The target is a toxin of the RelE/ParE family, from a type II toxin-antitoxin system of Streptomycetaceae.

Target sequence: MYALKYDATIAAVWDSLPPSVSARLSDVLASACTDPFTVTVPYGEDDGIMRMLVLDEVLVVIYLGHQTKTLHIYQIDYLG

The site spans one face of a helix, several strands and the adjoining loops. The binder is an antibody Fv, with its heavy chain (HC) and light chain (LC) each numbered sequentially. Binder residues carry a chain label, and unlabelled residues belong to the target.

Starting design: VH: QVQLQESGPGLVKPSETLSLTCTVSGYSITSGYFWNWIRQPFGKGLEWMGYILFNGYTGFNPSLKNRVTISRDTSKNQFSLKLSSVTAADTAVYYCARESLTKGMDYWGQGTTVTVSS VL: DIQMTQSPSSLSASVGDRVTITCRASQDIYNKLNWYQQKPGKAPKLLIYYADSLESGVPSRFSGSGSGTDYTFTISSLQPEDIATYFCQQSFLRPGTFGGGTKLEIK

A model of the two together, with the target as the first chain:
């Protein structure tokens, strides 16, 4: 189980999403924290660290700290 | 050294499709970054049109999304813009640019002027 | 869309002057604000990102500041080669929107 980490800038983007999009994003991020390789695809080279989630018109870039068991949100793009 | 260069016809008739290609050297468009199209009408500001991501996902400005297509040819290290149903309002200088996750657009092409002649 | 209001639209100053350009966003953009220089006939060049971070190779006379909705770009001592149009851009939300630009001329 990975612990979710993000800074205030990411929180602000997340809070600006439509409520239904924000709720779906929360659900998928919870799934990614449980099993990150099932719900994400590689971001760039498949190094097992930099990964993406794609939901409708939302793209999220994350990175994984395997030793610390942390999942960090690096970027949220909403195009809706 | 990363370089981007736009190419395509400088004159397009109204109602037709504008088509431009950006050729990238010094970095593979499949290795990272957002690959963008931006335009600048003469004497006016810059307008973001859309991107193709290094893995092929696309995103478009909502004001243009029904008219814009962005695609790529990875074997030529190129990405391309199509803008359908053009009018005189689409006359502009068109730029391609690379966008970093942590910065803005750090490498730009030289720009190409497209005139929509009524 | 987040509207960016840039002022002034044009400005004339002497070599050695301190030059200040401002951008105001229609909402908080959390310092996701970039500044570009566009010389005549050339593409824009990134100068400043994240409100106040100087891009590599950019002279130290260029600086940025601000937070929330109000941002400022400064040239501490104007040089002849700084003739250009300067643009701000917010990169907080898509579409990333640009200010209207400031055309800078030297007296």
């Amino acid at each position: 189980m990975y612990a979710l980490k993000y800074d205030a800038t990411i929180a602000a983007v997340w809070d600006s999403l439509p409520p239904s999009v924000s709720a779906r994003l929360s659900d998928v991020l919870a799934s990614a924290c449980t099993d990150p390789f099932t719900v994400t695809v590689p971001y760039g080279e498949d190094d097992g660290i930099m990964r993406m989630l794609v939901l409708d018109e939302v793209l999220v870039v994350i990175y994984l700290g395997h030793q610390t068991k942390t999942l960090h949100i690096y970027q949220i793009d909403y195009l809706g | 050294q990363v370089q981007l260069q736009e190419s395509g016809p400088g004159l397009v008739k109204p109602s037709e499709t504008l088509s431009l290609t950006c050729t990238v050297s010094g970095y593979s468009i499949t290795s990272g970054y957002f690959w963008n199209w931006i335009r600048q009408p003469f004497g006016k500001g810059l307008e973001w049109m859309g991107y193709i991501l290094f893995n092929g996902y696309t995103g478009f400005n909502p004001s243009l999304k029904n008219r814009v297509t962005i695609s790529r040819d990875t074997s030529k290290n190129q990405f391309s813009l199509k803008l359908s149903s053009v009018t005189a309002a689409d006359t502009a200088v068109y730029y391609c640019a690379r966008e970093s996750l942590t910065k803005g657009m750090d490498y730009w092409g030289q720009g190409t002027t497209v005139t929509v002649s009524s | 869309d987040i509207q960016m209001t840039q002022s002034p639209s044009s400005l004339s100053a002497s070599v050695g002057d301190r030059v200040t350009i401002t951008c105001r966003a229609s909402q908080d953009i959390y310092n996701k604000l970039n500044w570009y220089q566009q010389k005549p006939g050339k593409a824009p060049k990134l100068l400043i990102y994240y409100a106040d971070s100087l891009e590599s190779g950019v002279p130290s006379r260029f600086s940025g500041s601000g937070s929330g909705t109000d941002y400022t770009f400064t040239i501490s001592s104007l040089q002849p080669e700084d003739i250009a149009t300067y643009f701000c851009q917010q990169s907080f939300l898509r579409p990333g929107t640009f200010g209207g630009g400031t055309k800078l001329e030297i007296k």

At the outset, the HC covers the strands around Met52, Val61 and Tyr74 and the loop at Tyr43. The LC meets the helix at Thr9, Ala12 and Val13 and reaches across to Asp77. All structures and binding outcomes here are computed rather than measured. Each design modifies the working design, meaning the best one so far.

## Design 1: HC F60L and LC K32N

HC Phe60, in CDR-H2, only grazes Leu79, while LC Lys32, in CDR-L1, rests against Thr9. The variant carrying HC F60L and LC K32N shows better predicted binding and becomes the working design.

LC Asn32 hydrogen-bonds to Thr9, and HC Leu60 remains peripheral. Elsewhere, HC Tyr57 trades Met52 for Leu59, and HC Tyr51 leaves Leu79. A short amide plausibly suits the threonine hydroxyl, although the two substitutions cannot be credited separately.

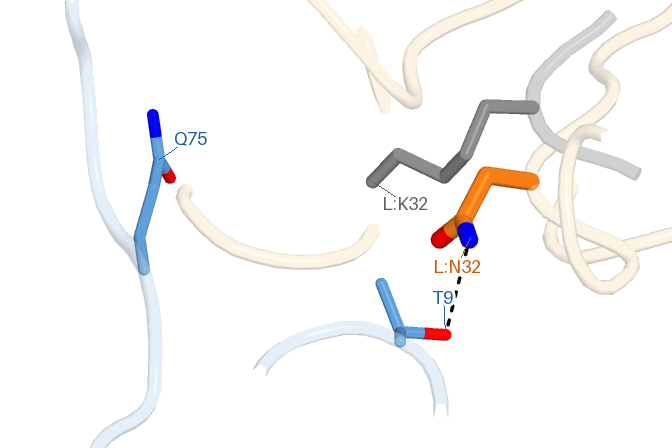
LC K32N beside Thr9 and Gln75, with the old side chain gray, the new one orange and target residues blue. Here and below, any dashes link polar atoms that lie close in one sampled model; some don't hold up in repeat predictions, and the text doesn't count them.

## Design 2: HC F34L and HC G59R

HC F34L shrinks a CDR-H1 residue that brushes Tyr43, Leu59 and Gln75, and HC G59R adds a long, charged side chain in CDR-H2 near Leu79. In the computational screen, the pair is predicted to weaken binding greatly. No reliable complex emerges, so either the missing ring or crowding by arginine could be responsible.

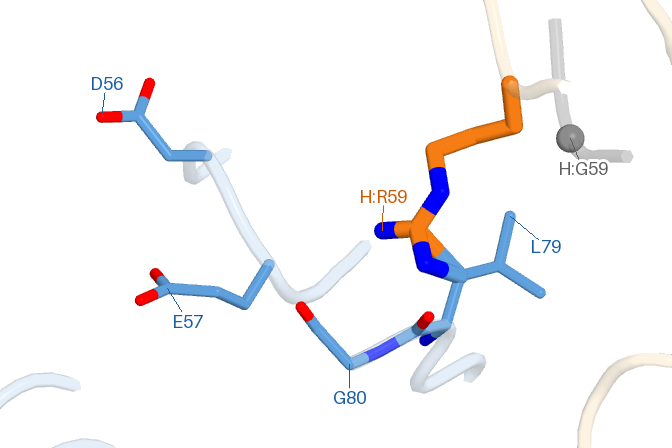
HC G59R with Asp56, Glu57, Leu79 and Gly80.

## Design 3: LC Y30N

LC Tyr30, in CDR-L1, lies against Ala12 of the helix. Were the binder to take on LC Y30N, the expected result would be a large loss of binding. The variant cannot be placed on the target with confidence. Alanine offers a small nonpolar surface, which a broad ring probably covers better than a polar amide does.

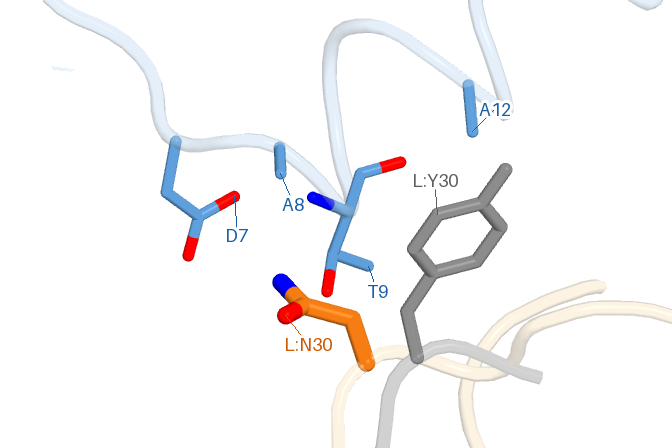
LC Y30N laid onto the earlier design's pose, near Thr9 and Ala12.

## Design 4: HC F54H

HC Phe54, in CDR-H2, contacts Tyr43, Gly44 and Met52. If HC F54H is made, binding is predicted to improve, and the substitution is carried forward.

Histidine gives up Met52 but stays against Tyr43 and Gly44, adding a hydrogen bond to the Gly44 backbone. The HC Tyr33 backbone also bonds to Tyr43, and HC Leu101 and HC Thr102 pick up Tyr74. The imidazole likely suits this loop because it combines a flat packing face with nitrogens that can engage exposed backbone.

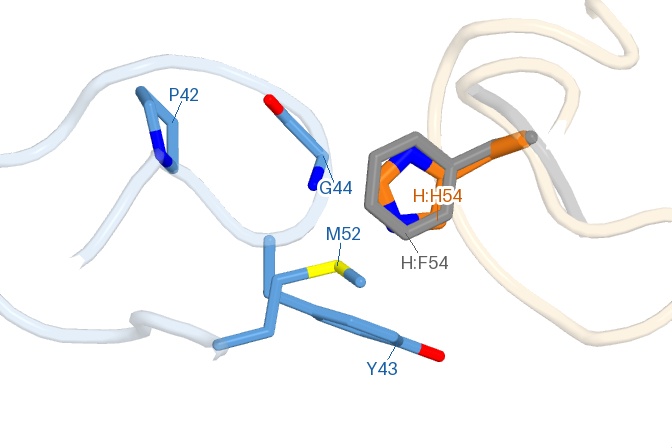
HC F54H with Pro42, Tyr43, Gly44 and Met52.

## Design 5: LC Y30T

LC Y30T replaces the ring over Ala12 with a small, branched alcohol. Predicted affinity declines steeply from that of the working design. Threonine hydrogen-bonds to Thr9 but no longer covers Ala12, and HC Thr102 loses Tyr74. The new bond apparently cannot repay the lost packing.

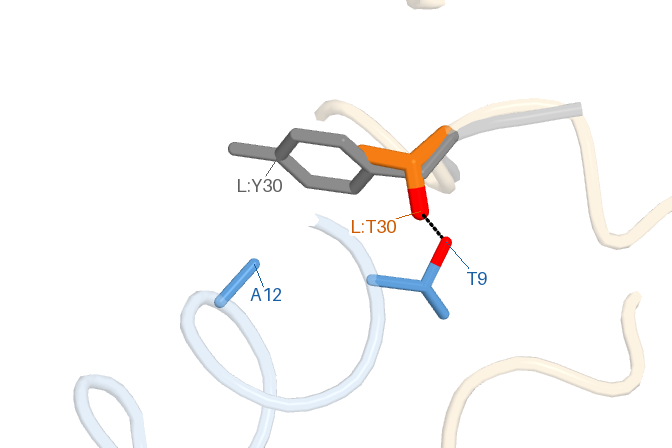
LC Y30T beside Thr9 and Ala12.

## Design 6: HC L53K and LC F92I

HC Leu53, in CDR-H2, sits against Met52, and LC Phe92, in CDR-L3, spans Thr9, Ala12 and Val13. The variant with HC L53K and LC F92I shows far poorer predicted binding, and its orientation on the target is uncertain. Lysine may bring charge into a nonpolar contact, and isoleucine may fit the helix poorly, but their effects are not separated.

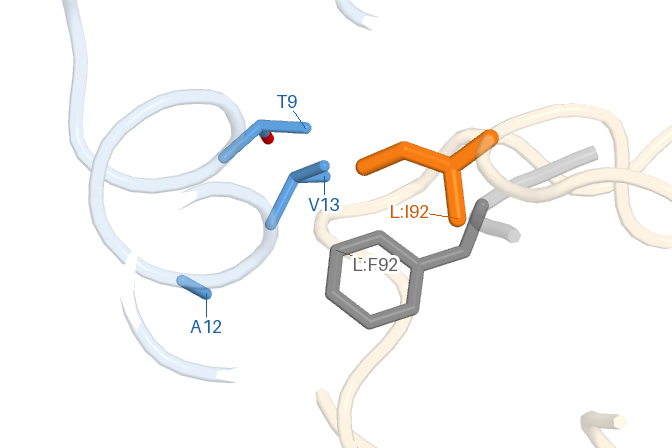
LC F92I superposed on the earlier design's pose, with Thr9, Ala12 and Val13.

## Design 7: HC Y57I and LC F92W

HC Y57I removes a CDR-H2 ring from Val54 and Leu59, while LC F92W enlarges the ring over Thr9, Ala12 and Val13. The screen predicts much weaker binding and yields no trustworthy arrangement of the complex. Both replacements are hydrophobic, which suggests a problem of shape at one or both positions.

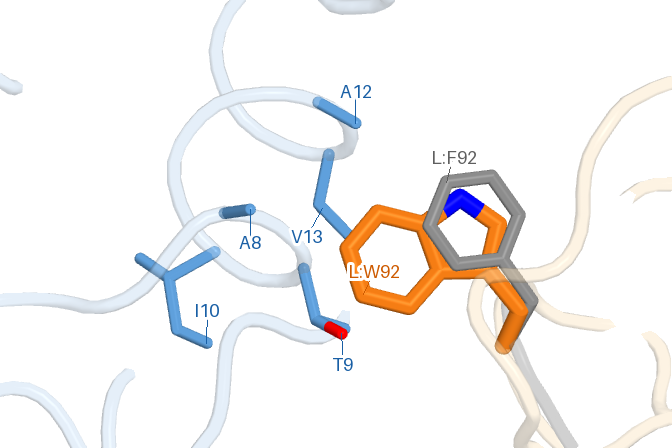
LC F92W laid onto the earlier design's pose, near Thr9, Ala12 and Val13.

## Design 8: LC R94M

LC Arg94, in CDR-L3, lies along Asp77 and Leu79 and forms a salt bridge with the aspartate. Were the binder to adopt LC R94M, the predicted result would be a severe loss of binding. No dependable binding mode is found. Methionine keeps a long, flexible chain but has no charge, so the missing salt bridge is the likely cause.

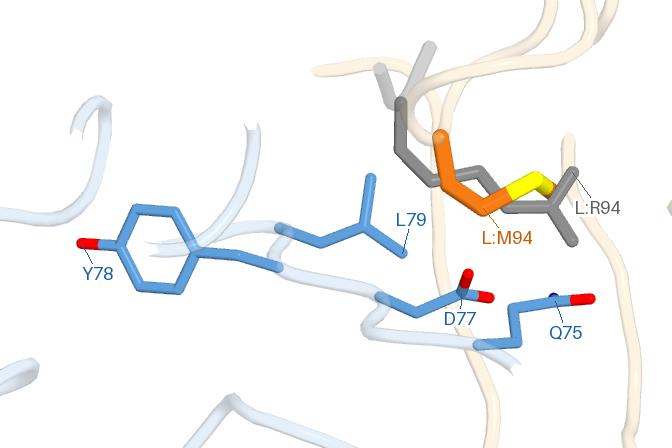
LC R94M placed on the earlier design's pose, near Asp77 and Leu79.

## Design 9: LC N32Q

In the current model of the working design, LC Asn32 makes only light contact with Thr9. If LC N32Q lengthens it by one methylene, binding is expected to be compromised.

Glutamine packs against Thr9 without a hydrogen bond, and HC Tyr51 regains Leu79. These added contacts do not explain the decline. Possibly the longer chain positions its amide less well for the bond seen in Design 1.

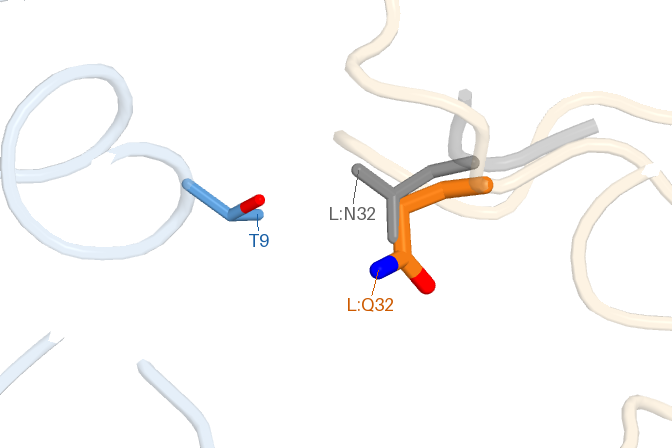
LC N32Q beside Thr9.

## Design 10: HC H54R

HC H54R replaces the histidine that lies against Tyr43 and Gly44 and bonds to the Gly44 backbone. Computed affinity falls far below that of the working design, and the modelled complex is too uncertain to assign contacts. Arginine can donate hydrogen bonds, but it probably lacks the compact, flat fit that histidine and phenylalanine share.

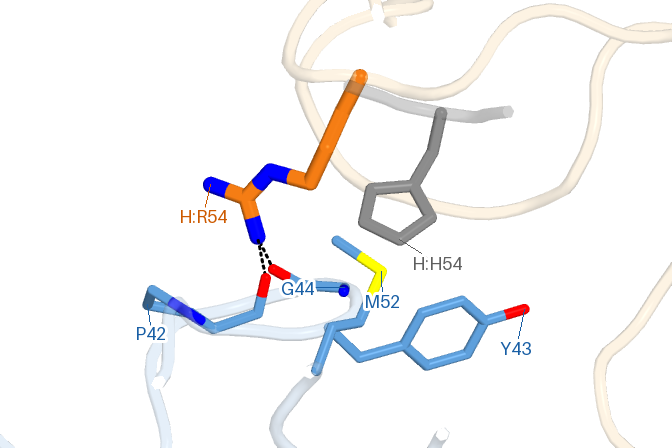
HC H54R with Pro42, Tyr43, Gly44 and Met52.

## Design 11: LC Y30S

LC Y30S exchanges the tyrosine on Ala12 for serine. The variant shows much poorer predicted binding and has no well-defined placement. Asparagine, threonine and serine all offer polar groups and all fare badly here, which points to the size and packing surface of the ring as the useful features.

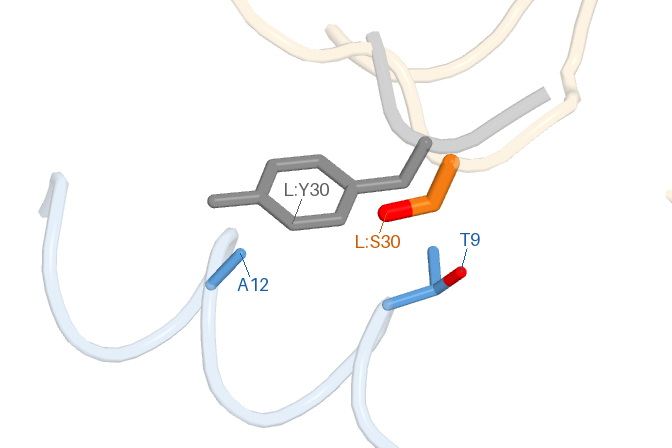
LC Y30S superposed on the earlier design's pose, with Thr9 and Ala12.

## Design 12: HC Y33A

HC Tyr33, in CDR-H1, hydrogen-bonds to Tyr43 through its backbone. In the screen, HC Y33A is predicted to strengthen binding, and it joins the working design.

Alanine preserves that bond. The neighboring HC Phe34 now packs against Tyr43 and Leu59, and HC Tyr51 also reaches Leu59, although HC Asn55 loses Met52 and HC Thr102 loses Tyr74. Trimming a ring that does no packing on the target may let nearby aromatic residues settle closer.

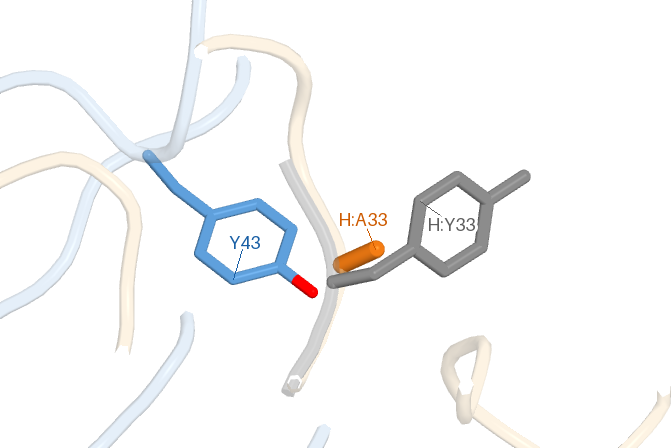
HC Y33A beside Tyr43.

## Design 13: HC F34W

HC Phe34 now nestles among Tyr43, Leu59, Val61 and Gln75. Were the binder to take on HC F34W, the modelled result would be a large loss of binding.

Tryptophan retains only Val61 and Gln75. The backbone bond from HC Ala33 to Tyr43 disappears, as does the contact of HC Tyr51 with Leu59. The indole seems too large to fit without displacing its neighbors.

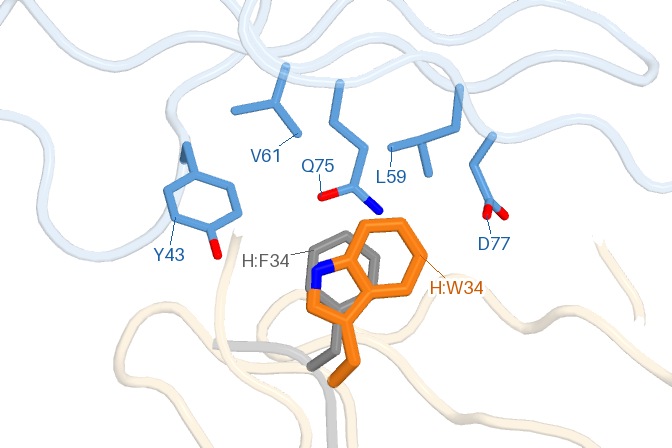
HC F34W among Tyr43, Leu59, Val61, Gln75 and Asp77.

## Design 14: LC N32Y

LC Asn32 hydrogen-bonds to Thr9 in the present working design. If LC N32Y is made, binding is predicted to suffer badly.

Tyrosine leans on Thr9 without that bond, while HC Phe34 loses Gln75 and HC Pro62 loses Leu79. Lysine, glutamine and tyrosine all merely pack here, which supports the inference that asparagine has the reach to meet the hydroxyl.

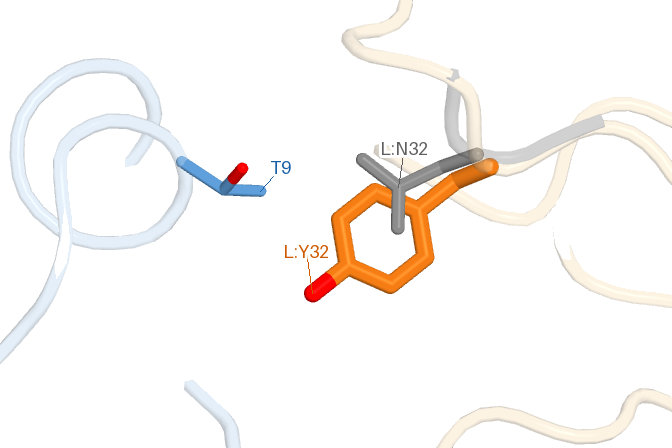
LC N32Y beside Thr9.

## Design 15: HC G32D

HC G32D adds a carboxylate in CDR-H1, where glycine skims Tyr43 and Gly44. Predicted affinity drops sharply relative to the working design, and no convincing complex is obtained. There may be too little room or water for a charged side chain, or the CDR may need the backbone freedom of glycine.

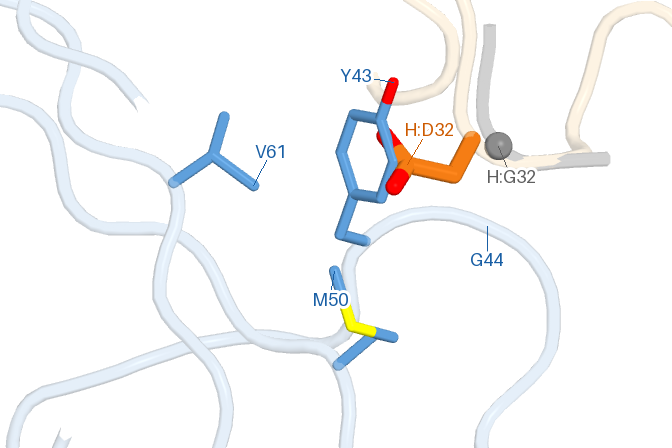
HC G32D laid onto the earlier design's pose, with Tyr43, Gly44, Met50 and Val61.

## Design 16: HC Y57V and LC F92M

HC Y57V replaces the ring on Val54 and Leu59, and LC F92M replaces the ring on Thr9, Ala12 and Val13. The variant shows essentially unchanged predicted binding and is not carried forward.

HC Val57 keeps Val54 and LC Met92 keeps Thr9, while HC Leu53 gains Tyr43 and LC Tyr30 gains Ala8. These gains may offset the lost packing. Set beside Design 7, this suggests that the two rings are replaceable, but that the shapes of their replacements matter.

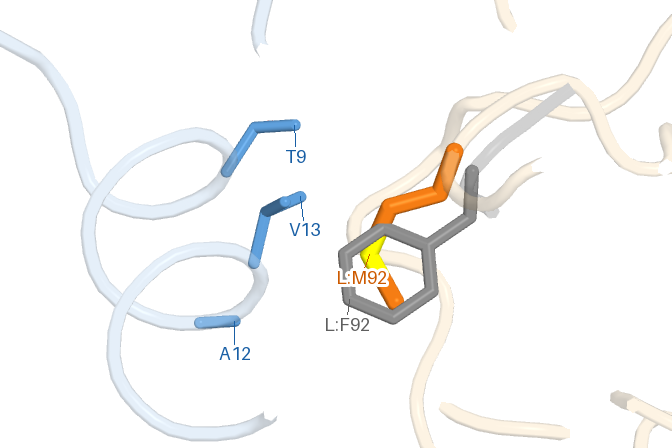
LC F92M with Thr9, Ala12 and Val13.

## The resulting design

Design 12 is the best overall. It carries HC Y33A, HC F54H, HC F60L and LC K32N, and its predicted binding is far better than that of the start, with a confidently modelled interface.

Final design: VH: QVQLQESGPGLVKPSETLSLTCTVSGYSITSGAFWNWIRQPFGKGLEWMGYILHNGYTGLNPSLKNRVTISRDTSKNQFSLKLSSVTAADTAVYYCARESLTKGMDYWGQGTTVTVSS VL: DIQMTQSPSSLSASVGDRVTITCRASQDIYNNLNWYQQKPGKAPKLLIYYADSLESGVPSRFSGSGSGTDYTFTISSLQPEDIATYFCQQSFLRPGTFGGGTKLEIK

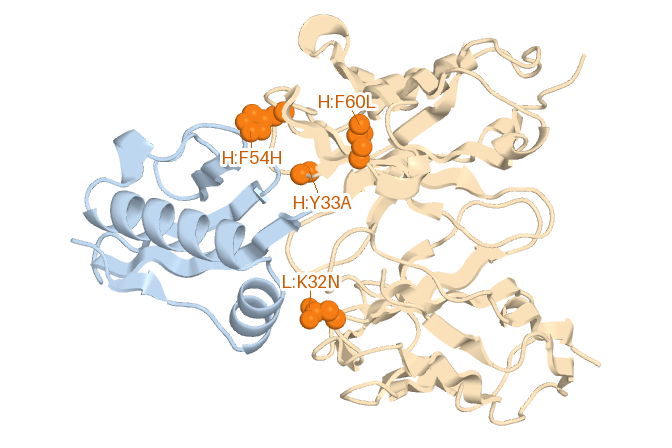
The whole final complex, with the target pale blue, the binder pale orange and side chains that differ from the start as orange spheres.

## What the target wants from a binder

Along the helix, the predictions favor a broad ring at LC position 30 over Ala12 and a short amide at LC position 32 facing Thr9. LC Phe92 and LC Leu93 add nonpolar cover. At Asp77, they favor the positive charge of LC Arg94, joined in the final model by a hydrogen bond from HC Tyr51.

At the Tyr43 loop, the preferred residues are compact: HC Gly32, HC Ala33 and HC His54, which bonds to the backbone of Pro42 and Gly44 in the final model. The strands take hydrophobic packing from HC Phe34, HC Leu53, HC Tyr57 and HC Leu101, although only the first of these is varied alone.

The predictions argue against small polar residues at LC position 30, longer side chains at LC position 32 and loss of charge at LC position 94. On the HC, they disfavor aspartate at position 32, tryptophan at 34 and arginine at 54, where added bulk or charge appears to disturb a close fit around the target's loop.